Designing an antibody fragment against SutR

The target is SutR, a helix-turn-helix transcriptional regulator from Hyphomicrobiales. The site lies in the N-terminal part of the sequence shown, across helices and neighboring loops.

Target sequence: MNKAGEIEQETQQVAEAIGRDVRALRRARGLTLQALADKINRSVGYVSQIERGISNLGVDDLRKLGAALNVPIGFFLEHHDADPADRGIVVRAEARRKVGSREEGFSEELLSPDMTGSFEMLRTEIAPGATSKHLIHRPTEEAAFLVRGALEIWVEDRHYKLEPGDAFRFHDQNVRWHNPTDEPAILVWVVAPPVY

Starting antibody Fv: VH: EVQLVESGGGLMRPGGSLKLSCAASGFTLSDYYMSWVRQTPEKRLEWVAYISRSGSLTYYADTEKGRFTISRDNAKNTLYLQLSSLKIEDTAMYYCVREDDDLIRWDYWGQGTSVTVSS VL: DIKMTQSPSSMYASLGERVTFTCKASQDIEGLLSWFQQRPGKSPKTLIYRADKLADGVPSRFSGSGSGQDYSLTISSLEYEDMGVYFCLQNFNFPFTFGGGTKLELK

Computed backbone of the complex, before any changes:
């Protein structure tokens, strides 16, 4: 394979990877091709081309996609730097992809190697003193394991105080939380189906 | 008037090579994604290859991967398909097809050029 | 690869009759399905794109429908010029794949 063919092949691989992520995120958000196209002010054909990996994306387009899908631009770019031997199976701690945050003091990193699975696993950090501003209700089954810190949760009207090693699960219920301490709470959080 | 005219087909022996051309008129080729599609003697349609507007991204059917090369010369308004290592099963009518990518619509087919591979 | 299954493989119908062809995808293709008509001795011609959108210059007696994995093409009142073979195509994922075709003949 000549030098031009090697460069073309690498460009195609990156375009395909970004396309898979865009499709996975769009489906996870419950968006149609048309709905995503509308959010980024592009044609349905443009979104389809991206998802099939046959469009050259510029930085501006990636910013629009990130905003529409609620992920930082780095989300799309980071996975092509991963060790090929790890791809699709192992996520190294220094290579975790950050996902968007819906609330101040609440941040998440993707522990799943990609977005094609039936569930997503997240590392969630809840800042000291942080409290959910709204009741959170998703049509999902969710489970979490408290790794470090402390956390108070409310599932519907029931209040629980959690310590490291404790776990909880809920399905299609209203949830609130509060970190009553001056230390971060670290959780492993699983959501099925993926919605973030 | 939009036209796509294929040429370069012929009778070949297995292992041979052939370059097909698709001359476009009535529109600017660089505005469109293009495909090659073939129709077998049994009248089945098979997609062969796809190329982006600039030519920077190409895709191939699995059975043609590594043997066929799609390319375009936008300055000459012409699409190409290089066929190499020809097999008897490559016998088909070859069409070029234009895609209006905003509408995700294959809107124009060429007349076809015939390729026959026999020993 | 996404397999496209067309049925029936052939049919006979009378002028003025309503006819329907079906196309089933092996997975959800989100409406990225086209229908083509090939008259005897001619190149294929696009009838329907994106499942239900009529291509320019195609008579209104043609209509497409479907979603997910199941799609159909209907001719509301068959005319003589409608004889030929009808193909479906998915262009949702590479490789793009066609159905096997439905041959329509007059009784």
């Amino acid at each position: 394979m000549n030098k031009a063919g090697e460069i073309e092949q690498e460009t195609q691989q990156v375009a395909e990877a970004i396309g898979r992520d865009v499709r996975a995120l769009r489906r996870a958000r419950g968006l149609t091709l048309q709905a995503l196209a509308d959010k980024i002010n592009r044609s349905v054909g443009y979104v389809s081309q991206i998802e099939r990996g046959i469009s050259n994306l510029g930085v501006d387009d990636l910013r629009k996609l990130g905003a529409a899908l609620n992920v930082p631009i780095g989300f799309f770019l980071e996975h092509h730097d991963a060790d090929p031997a790890d791809r699709g199976i192992v996520v190294r701690a220094e290579a975790r992809r950050k996902v968007g945050s819906r609330e101040e003091g609440f941040s998440e990193e993707l522990l799943s190697p990609d977005m094609t699975g039936s569930f997503e696993m997240l590392r969630t950090e809840i800042a000291p003193g942080a409290t959910s501003k709204h009741l959170i209700h998703r049509p999902t089954e969710e489970a979490a394991f408290l790794v470090r810190g402390a956390l108070e949760i409310w599932v519907e009207d029931r209040h629980y105080k959690l310590e490291p090693g404790d776990a909880f699960r809920f399905h299609d219920q209203n949830v609130r939380w509060h970190n009553p301490t001056d230390e971060p709470a670290i959780l492993v959080w699983v959501v099925a189906p993926p919605v973030y | 008037e939009v036209q796509l005219v294929e040429s370069g087909g012929g009778l070949m022996r297995p292992g041979g090579s052939l370059k097909l051309s698709c001359a476009a008129s009535g529109f600017t080729l660089s505005d469109y994604y293009m495909s090659w599609v073939r129709q077998t003697p049994e009248k089945r349609l098979e997609w062969v290859a796809y190329i982006s507007r600039s030519g920077s991204l190409t895709y191939y059917a699995d059975t043609e991967k590594g043997r066929f090369t799609i390319s375009r010369d936008n300055a000459k308004n012409t699409l190409y398909l290089q066929l190499s290592s020809l097999k008897i099963e490559d016998t088909a009518m070859y069409y070029c097809v234009r895609e209006d990518d905003d509408l995700i619509r294959w809107d124009y087919w060429g007349q076809g050029t015939s390729v026959t591979v026999s020993s | 690869d996404i397999k496209m299954t067309q049925s029936p493989s052939s049919m006979y119908a009378s002028l003025g009759e309503r006819v329907t062809f079906t196309c089933k995808a092996s997975q959800d293709i989100e409406g990225l399905l086209s229908w083509f008509q090939q008259r005897p001795g001619k190149s294929p011609k696009t009838l329907i794109y994106r499942a239900d959108k009529l291509a320019d210059g195609v008579p209104s007696r043609f209509s497409g429908s479907g979603s997910g994995q199941d799609y159909s093409l209907t001719i509301s009142s068959l005319e003589y010029e409608d004889m030929g073979v009808y193909f479906c195509l998915q262009n949702f994922n590479f490789p793009f794949t066609f159905g096997g075709g439905t041959k329509l003949e007059l009784k």

All structures here are modeled, and every verdict on binding is a prediction drawn from them, not a measurement. Binder residues are labeled heavy or light, and all others are the target's. Numbering runs sequentially along each chain, not by an antibody scheme. Each mutant is made from, and compared with, the best design so far.

Q: Is heavy G55R/light D28T predicted to bind better than the starting design?

A: No, far worse. Heavy Gly55 in CDR-H2 has no steady contact, and light Asp28 in CDR-L1 only grazes target Arg27. The mutant has no reliable pose. Those sparse contacts do not explain the loss, though replacing glycine may strain the loop.

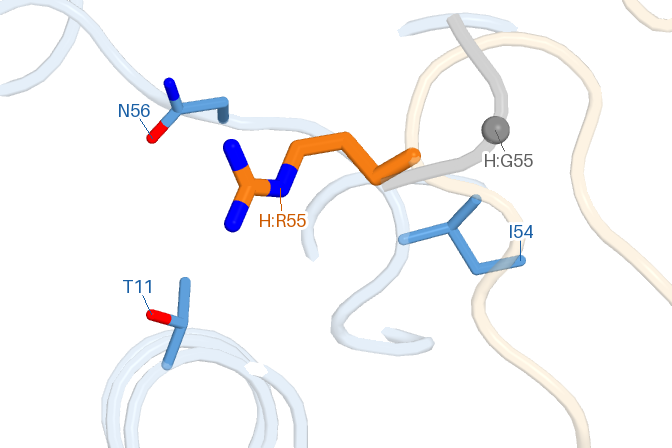
Heavy G55R near target Thr11, Ile54 and Asn56, with the old side chain gray, the new one orange and target residues blue. Each close-up shows one of several predicted models, with close polar atoms joined by dashes; the text follows the consensus of the predictions, so the two can differ.

Q: Does predicted binding survive heavy T58Y/light F96N intact?

A: No, it weakens greatly. Originally, the heavy Thr58 backbone hydrogen-bonds to target Gln12, and light Phe96 rests against Arg52. The mutant cannot be placed confidently. Losing the ring beside arginine may hurt, but so may the bulkier tyrosine.

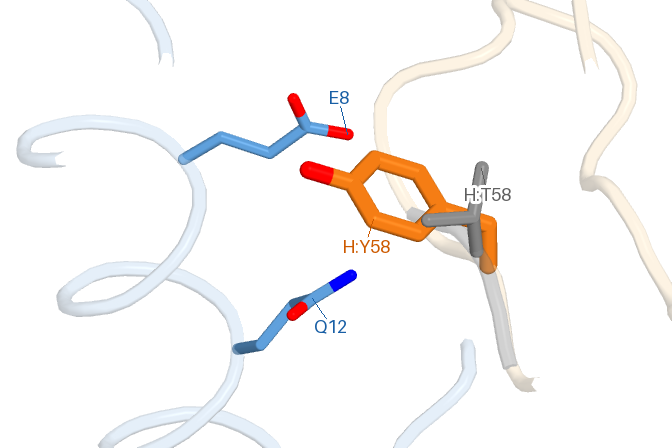
Heavy T58Y, overlaid on the earlier pose, with target Glu8 and Gln12.

Q: Does heavy I104N/light N93R retain, exceed or fall short of the starting design's predicted binding?

A: It falls far short. Heavy Ile104 in CDR-H3 lies against target Val44, Gly45 and Ser48, while light Asn93 hydrogen-bonds to Arg23. No dependable pose emerges afterward. Either lost nonpolar packing or repulsion between arginines could be responsible.

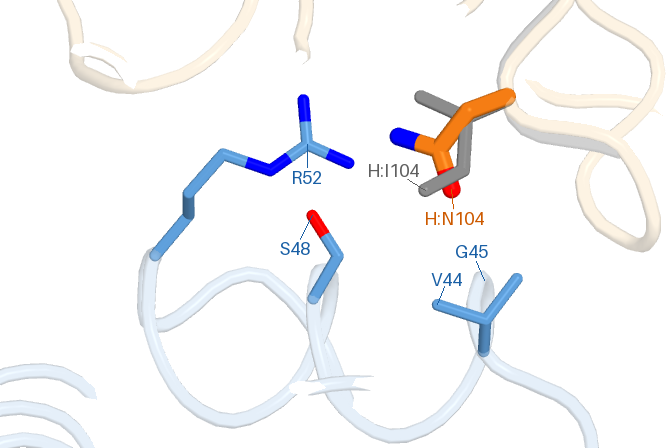
Heavy I104N, overlaid on the earlier pose, with target Val44, Gly45, Ser48 and Arg52.

Q: Light N91V: keep or toss, on predicted binding?

A: Keep; it improves. Both asparagine and valine at this CDR-L3 position hydrogen-bond to target Arg52 through the backbone, so the contacts leave the gain unexplained. Valine may support the loop better.

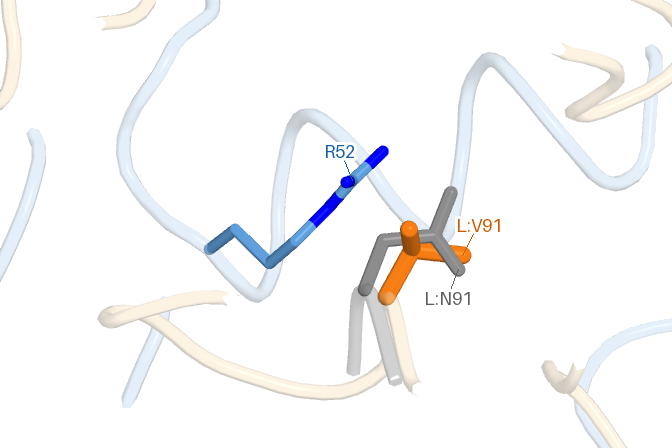
Light N91V beside target Arg52.

Q: Is heavy D101G predicted to be the better binder?

A: Yes, and it is carried forward. Heavy Asp101 in CDR-H3 presses against target Gln49, whereas glycine only brushes Gly45, Tyr46 and Gln49. Perhaps the gain comes from removing a charge that has no salt-bridge partner.

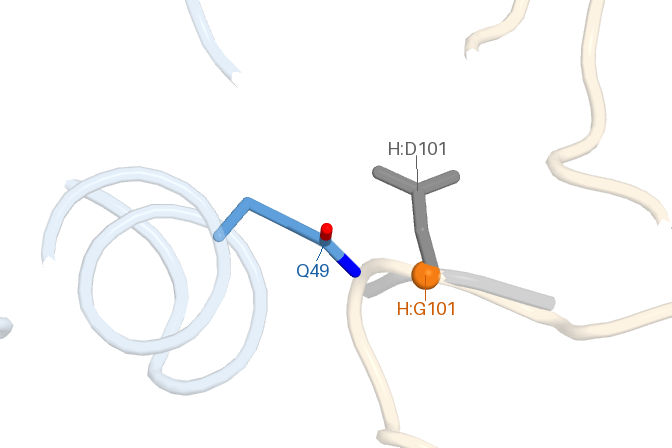
Heavy D101G beside target Gln49.

Q: Does predicted binding hold up under heavy Y33K/I104L?

A: No, it weakens. Heavy Lys33 in CDR-H1 hydrogen-bonds to target Gln49 but gives up tyrosine's packing on Ile54, and heavy Leu104 loses Val44. Heavy Glu99 also loses its salt bridge to Arg52, and heavy Tyr59 its hold on Glu16. Either change could be the cause.

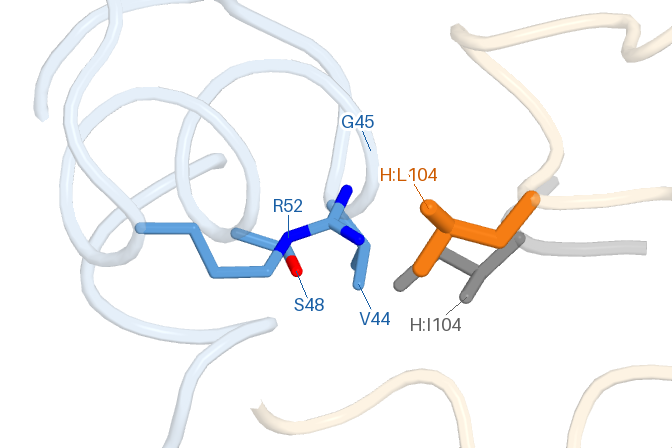
Heavy I104L with target Val44, Gly45, Ser48 and Arg52.

Q: Does heavy Y33N/D102E match, exceed or trail the best design so far in predicted binding?

A: It exceeds it, and both changes stay. Heavy Asn33 trades tyrosine's packing on target Gln49 and Ile54 for a hydrogen bond to Gln49. Heavy Glu102 keeps aspartate's hydrogen bonds to Ser43 and the Gly45 backbone. The gain comes even though light Phe94 and Phe96 stop packing on Arg52 and heavy Tyr59 loses its bond to Glu16. A compact, neutral partner may suit Gln49, but neither change is isolated.

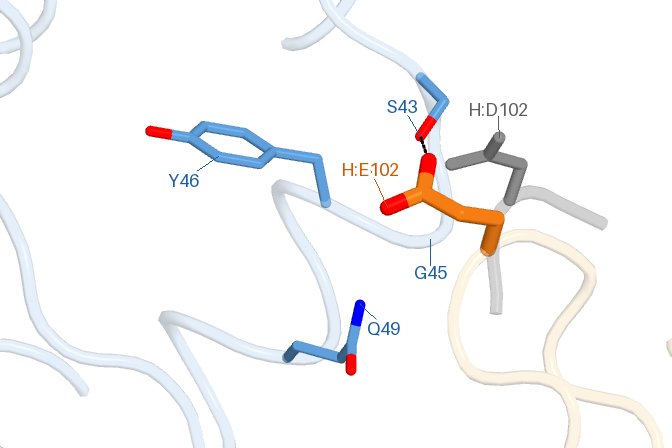
Heavy D102E with target Ser43, Gly45, Tyr46 and Gln49.

Q: Heavy I104L/light L32V: does the prediction say keep or toss?

A: Toss; binding worsens. Heavy Leu104 again misses target Val44, and the shorter light Val32 barely reaches Leu33, which leucine packs against. Light Phe94 regains Arg52, but thinner nonpolar packing probably outweighs that.

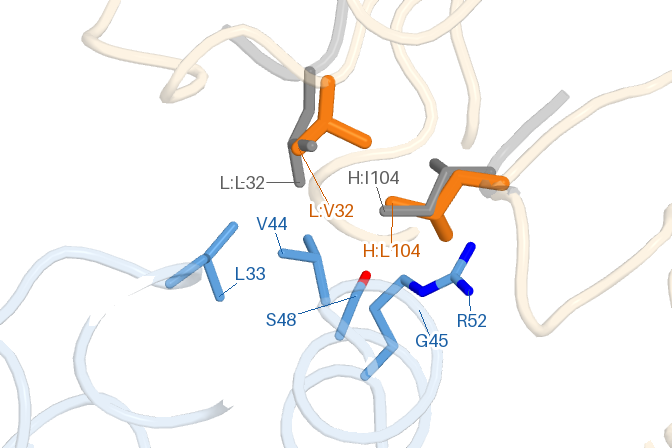
Heavy I104L and light L32V with target Leu33, Val44, Gly45, Ser48 and Arg52.

Q: Is heavy Y50I/light N93E predicted to bind better?

A: Yes, and both changes are kept. Light Glu93 turns a hydrogen bond with target Arg23 into a salt bridge, a plausible source of the gain. Heavy Ile50 has less contact with Ile54 than tyrosine does, but heavy Ser52 now packs there. Heavy Leu57 reaches Asn56, and light Phe94 returns to Arg52 as light Val91 loses its backbone bond there. The two changes share the credit.

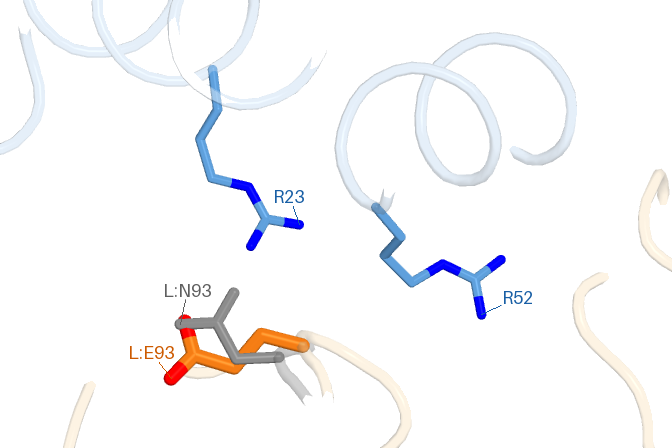
Light N93E with target Arg23 and Arg52.

Q: Does predicted binding survive heavy N33Y intact?

A: No, it drops sharply. Heavy Asn33 hydrogen-bonds to target Gln49, and restoring tyrosine leaves no trustworthy pose. Since tyrosine is tolerated in the starting design, the intervening changes have probably altered what fits here.

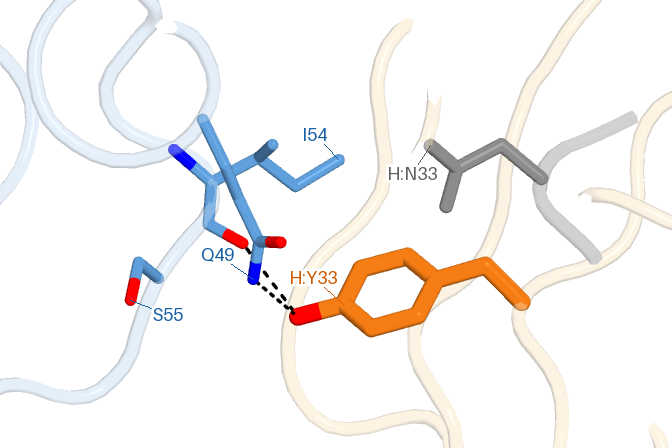
Heavy N33Y with target Gln49, Ile54 and Ser55.

Q: Does heavy G101H/light V91Q retain, exceed or fall short of the predicted binding of the best design so far?

A: It roughly retains it, and is not adopted. Heavy His101 packs against target Gln49 in place of the backbone hydrogen bond that glycine now makes. Light Gln91, like valine, only skims Arg52, and it also brushes Ser48. Both positions seem to have room for larger neutral side chains, unless opposing effects cancel.

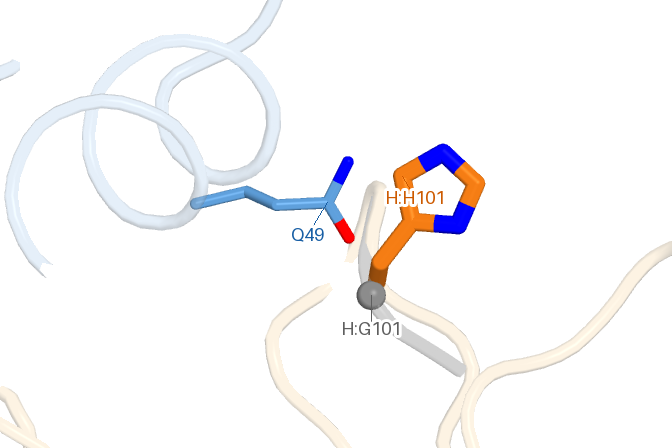
Heavy G101H beside target Gln49.

Q: Light E30Y: keep or toss, on predicted binding?

A: Toss; it becomes far worse. Light Glu30 in CDR-L1 forms salt bridges with target Arg26 and Arg27, and the tyrosine mutant has no convincing pose. This lone change suggests that the arginines need a negative partner.

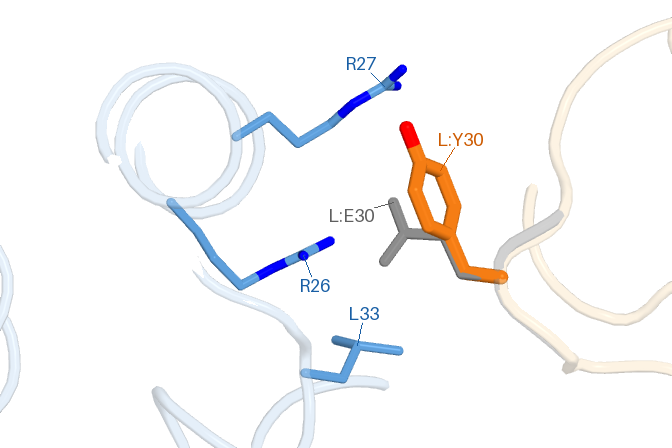
Light E30Y, overlaid on the earlier pose, with target Arg26, Arg27 and Leu33.

Q: Is heavy L57Y/light L32I predicted to be the better binder?

A: No, comparable, so the best design so far stands. Heavy Tyr57 keeps leucine's contacts with target Gln12, Ile54, Ser55 and Asn56, adds Ala15 and hydrogen-bonds to Asn56. Light Ile32 still packs against Leu33, and heavy Tyr59 regains its bond to Glu16. However, heavy Ser52, Ser56 and Gly101 lose their contacts with Ile54, Asn56 and Gln49, respectively. Gains and losses appear to balance.

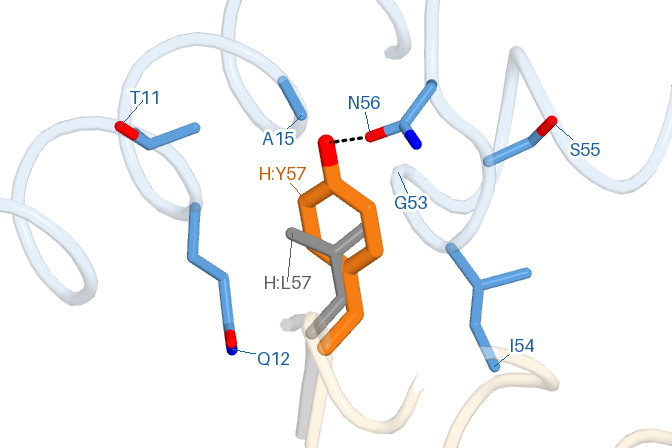
Heavy L57Y with target Thr11, Gln12, Ala15 and Gly53 through Asn56.

Q: Does predicted binding hold up under heavy N33A/light F92T?

A: No, it weakens greatly. Heavy Ala33 cannot make asparagine's hydrogen bond to target Gln49. Light Thr92 keeps the backbone bond to Arg23 but lacks phenylalanine's packing there. Heavy Gly101 and Glu102 also lose backbone bonds to Gln49 and Gly45, so the damage seems to spread into CDR-H3. The blame cannot be divided.

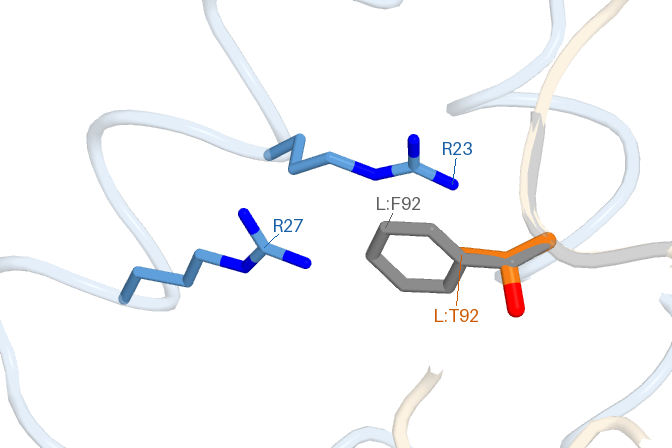
Light F92T with target Arg23 and Arg27.

Q: Does light E30S/F92H match, exceed or trail the best design so far in predicted binding?

A: It trails far behind. Light Ser30 loses the salt bridges to target Arg26 and Arg27, merely grazing Arg27 and Leu33. Light His92 preserves phenylalanine's contacts with Arg23 and adds a hydrogen bond to Arg27, while heavy Leu57 loses Asn56. Given the light E30Y result, the missing charge is the likelier cause.

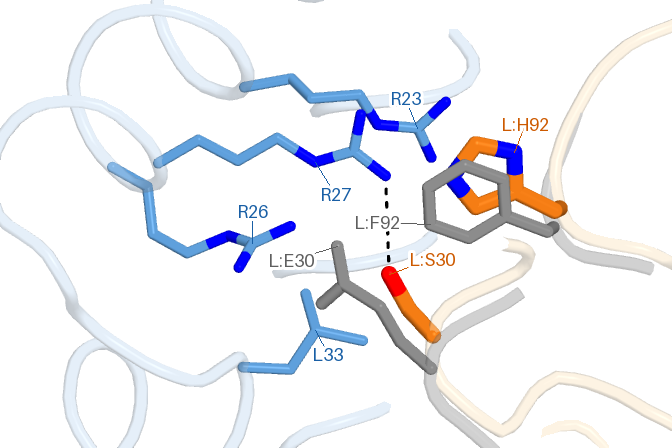
Light E30S/F92H with target Arg23, Arg26, Arg27 and Leu33.

The best design overall carries heavy Y33N/Y50I/D101G/D102E and light N91V/N93E. It is predicted to bind far better than the start, with a confidently modeled interface.

Final design: VH: EVQLVESGGGLMRPGGSLKLSCAASGFTLSDYNMSWVRQTPEKRLEWVAIISRSGSLTYYADTEKGRFTISRDNAKNTLYLQLSSLKIEDTAMYYCVREDGELIRWDYWGQGTSVTVSS VL: DIKMTQSPSSMYASLGERVTFTCKASQDIEGLLSWFQQRPGKSPKTLIYRADKLADGVPSRFSGSGSGQDYSLTISSLEYEDMGVYFCLQVFEFPFTFGGGTKLELK

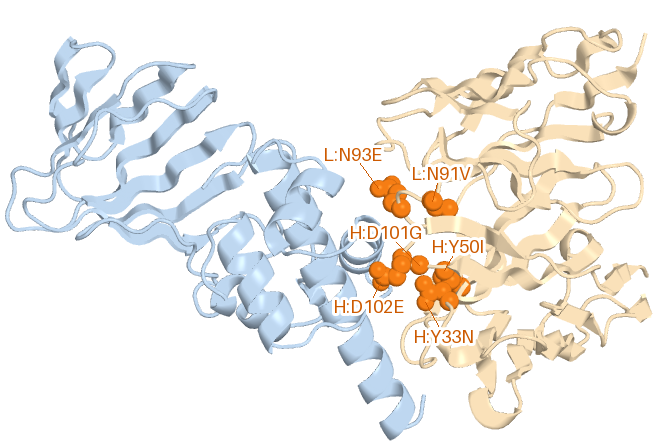
The final complex, with the target pale blue, the binder pale orange and the changed side chains as orange spheres.

The predictions favor acidic side chains facing the target's arginines: light Glu30 at Arg26 and Arg27, light Glu93 at Arg23, and heavy Glu99 at Arg52. Around Gln49 they favor neutral partners, with asparagine at heavy 33 and glycine, or possibly histidine, at heavy 101. Heavy Glu102 supplies hydrogen bonds to Ser43 and Gly45.

The favored design also keeps nonpolar packing: heavy Ile104 on Val44, light Leu32 on Leu33, heavy Leu57 and Tyr59 around Ile54, and light Phe92, Phe94 and Phe96 against Arg23 and Arg52. The predictions argue most clearly against removing the acid at light 30 or restoring tyrosine at heavy 33 in this design. With less certainty, because these changes come in pairs, they disfavor added positive charges, replacements for heavy Ile104, and smaller side chains at light 32, 92 and 96.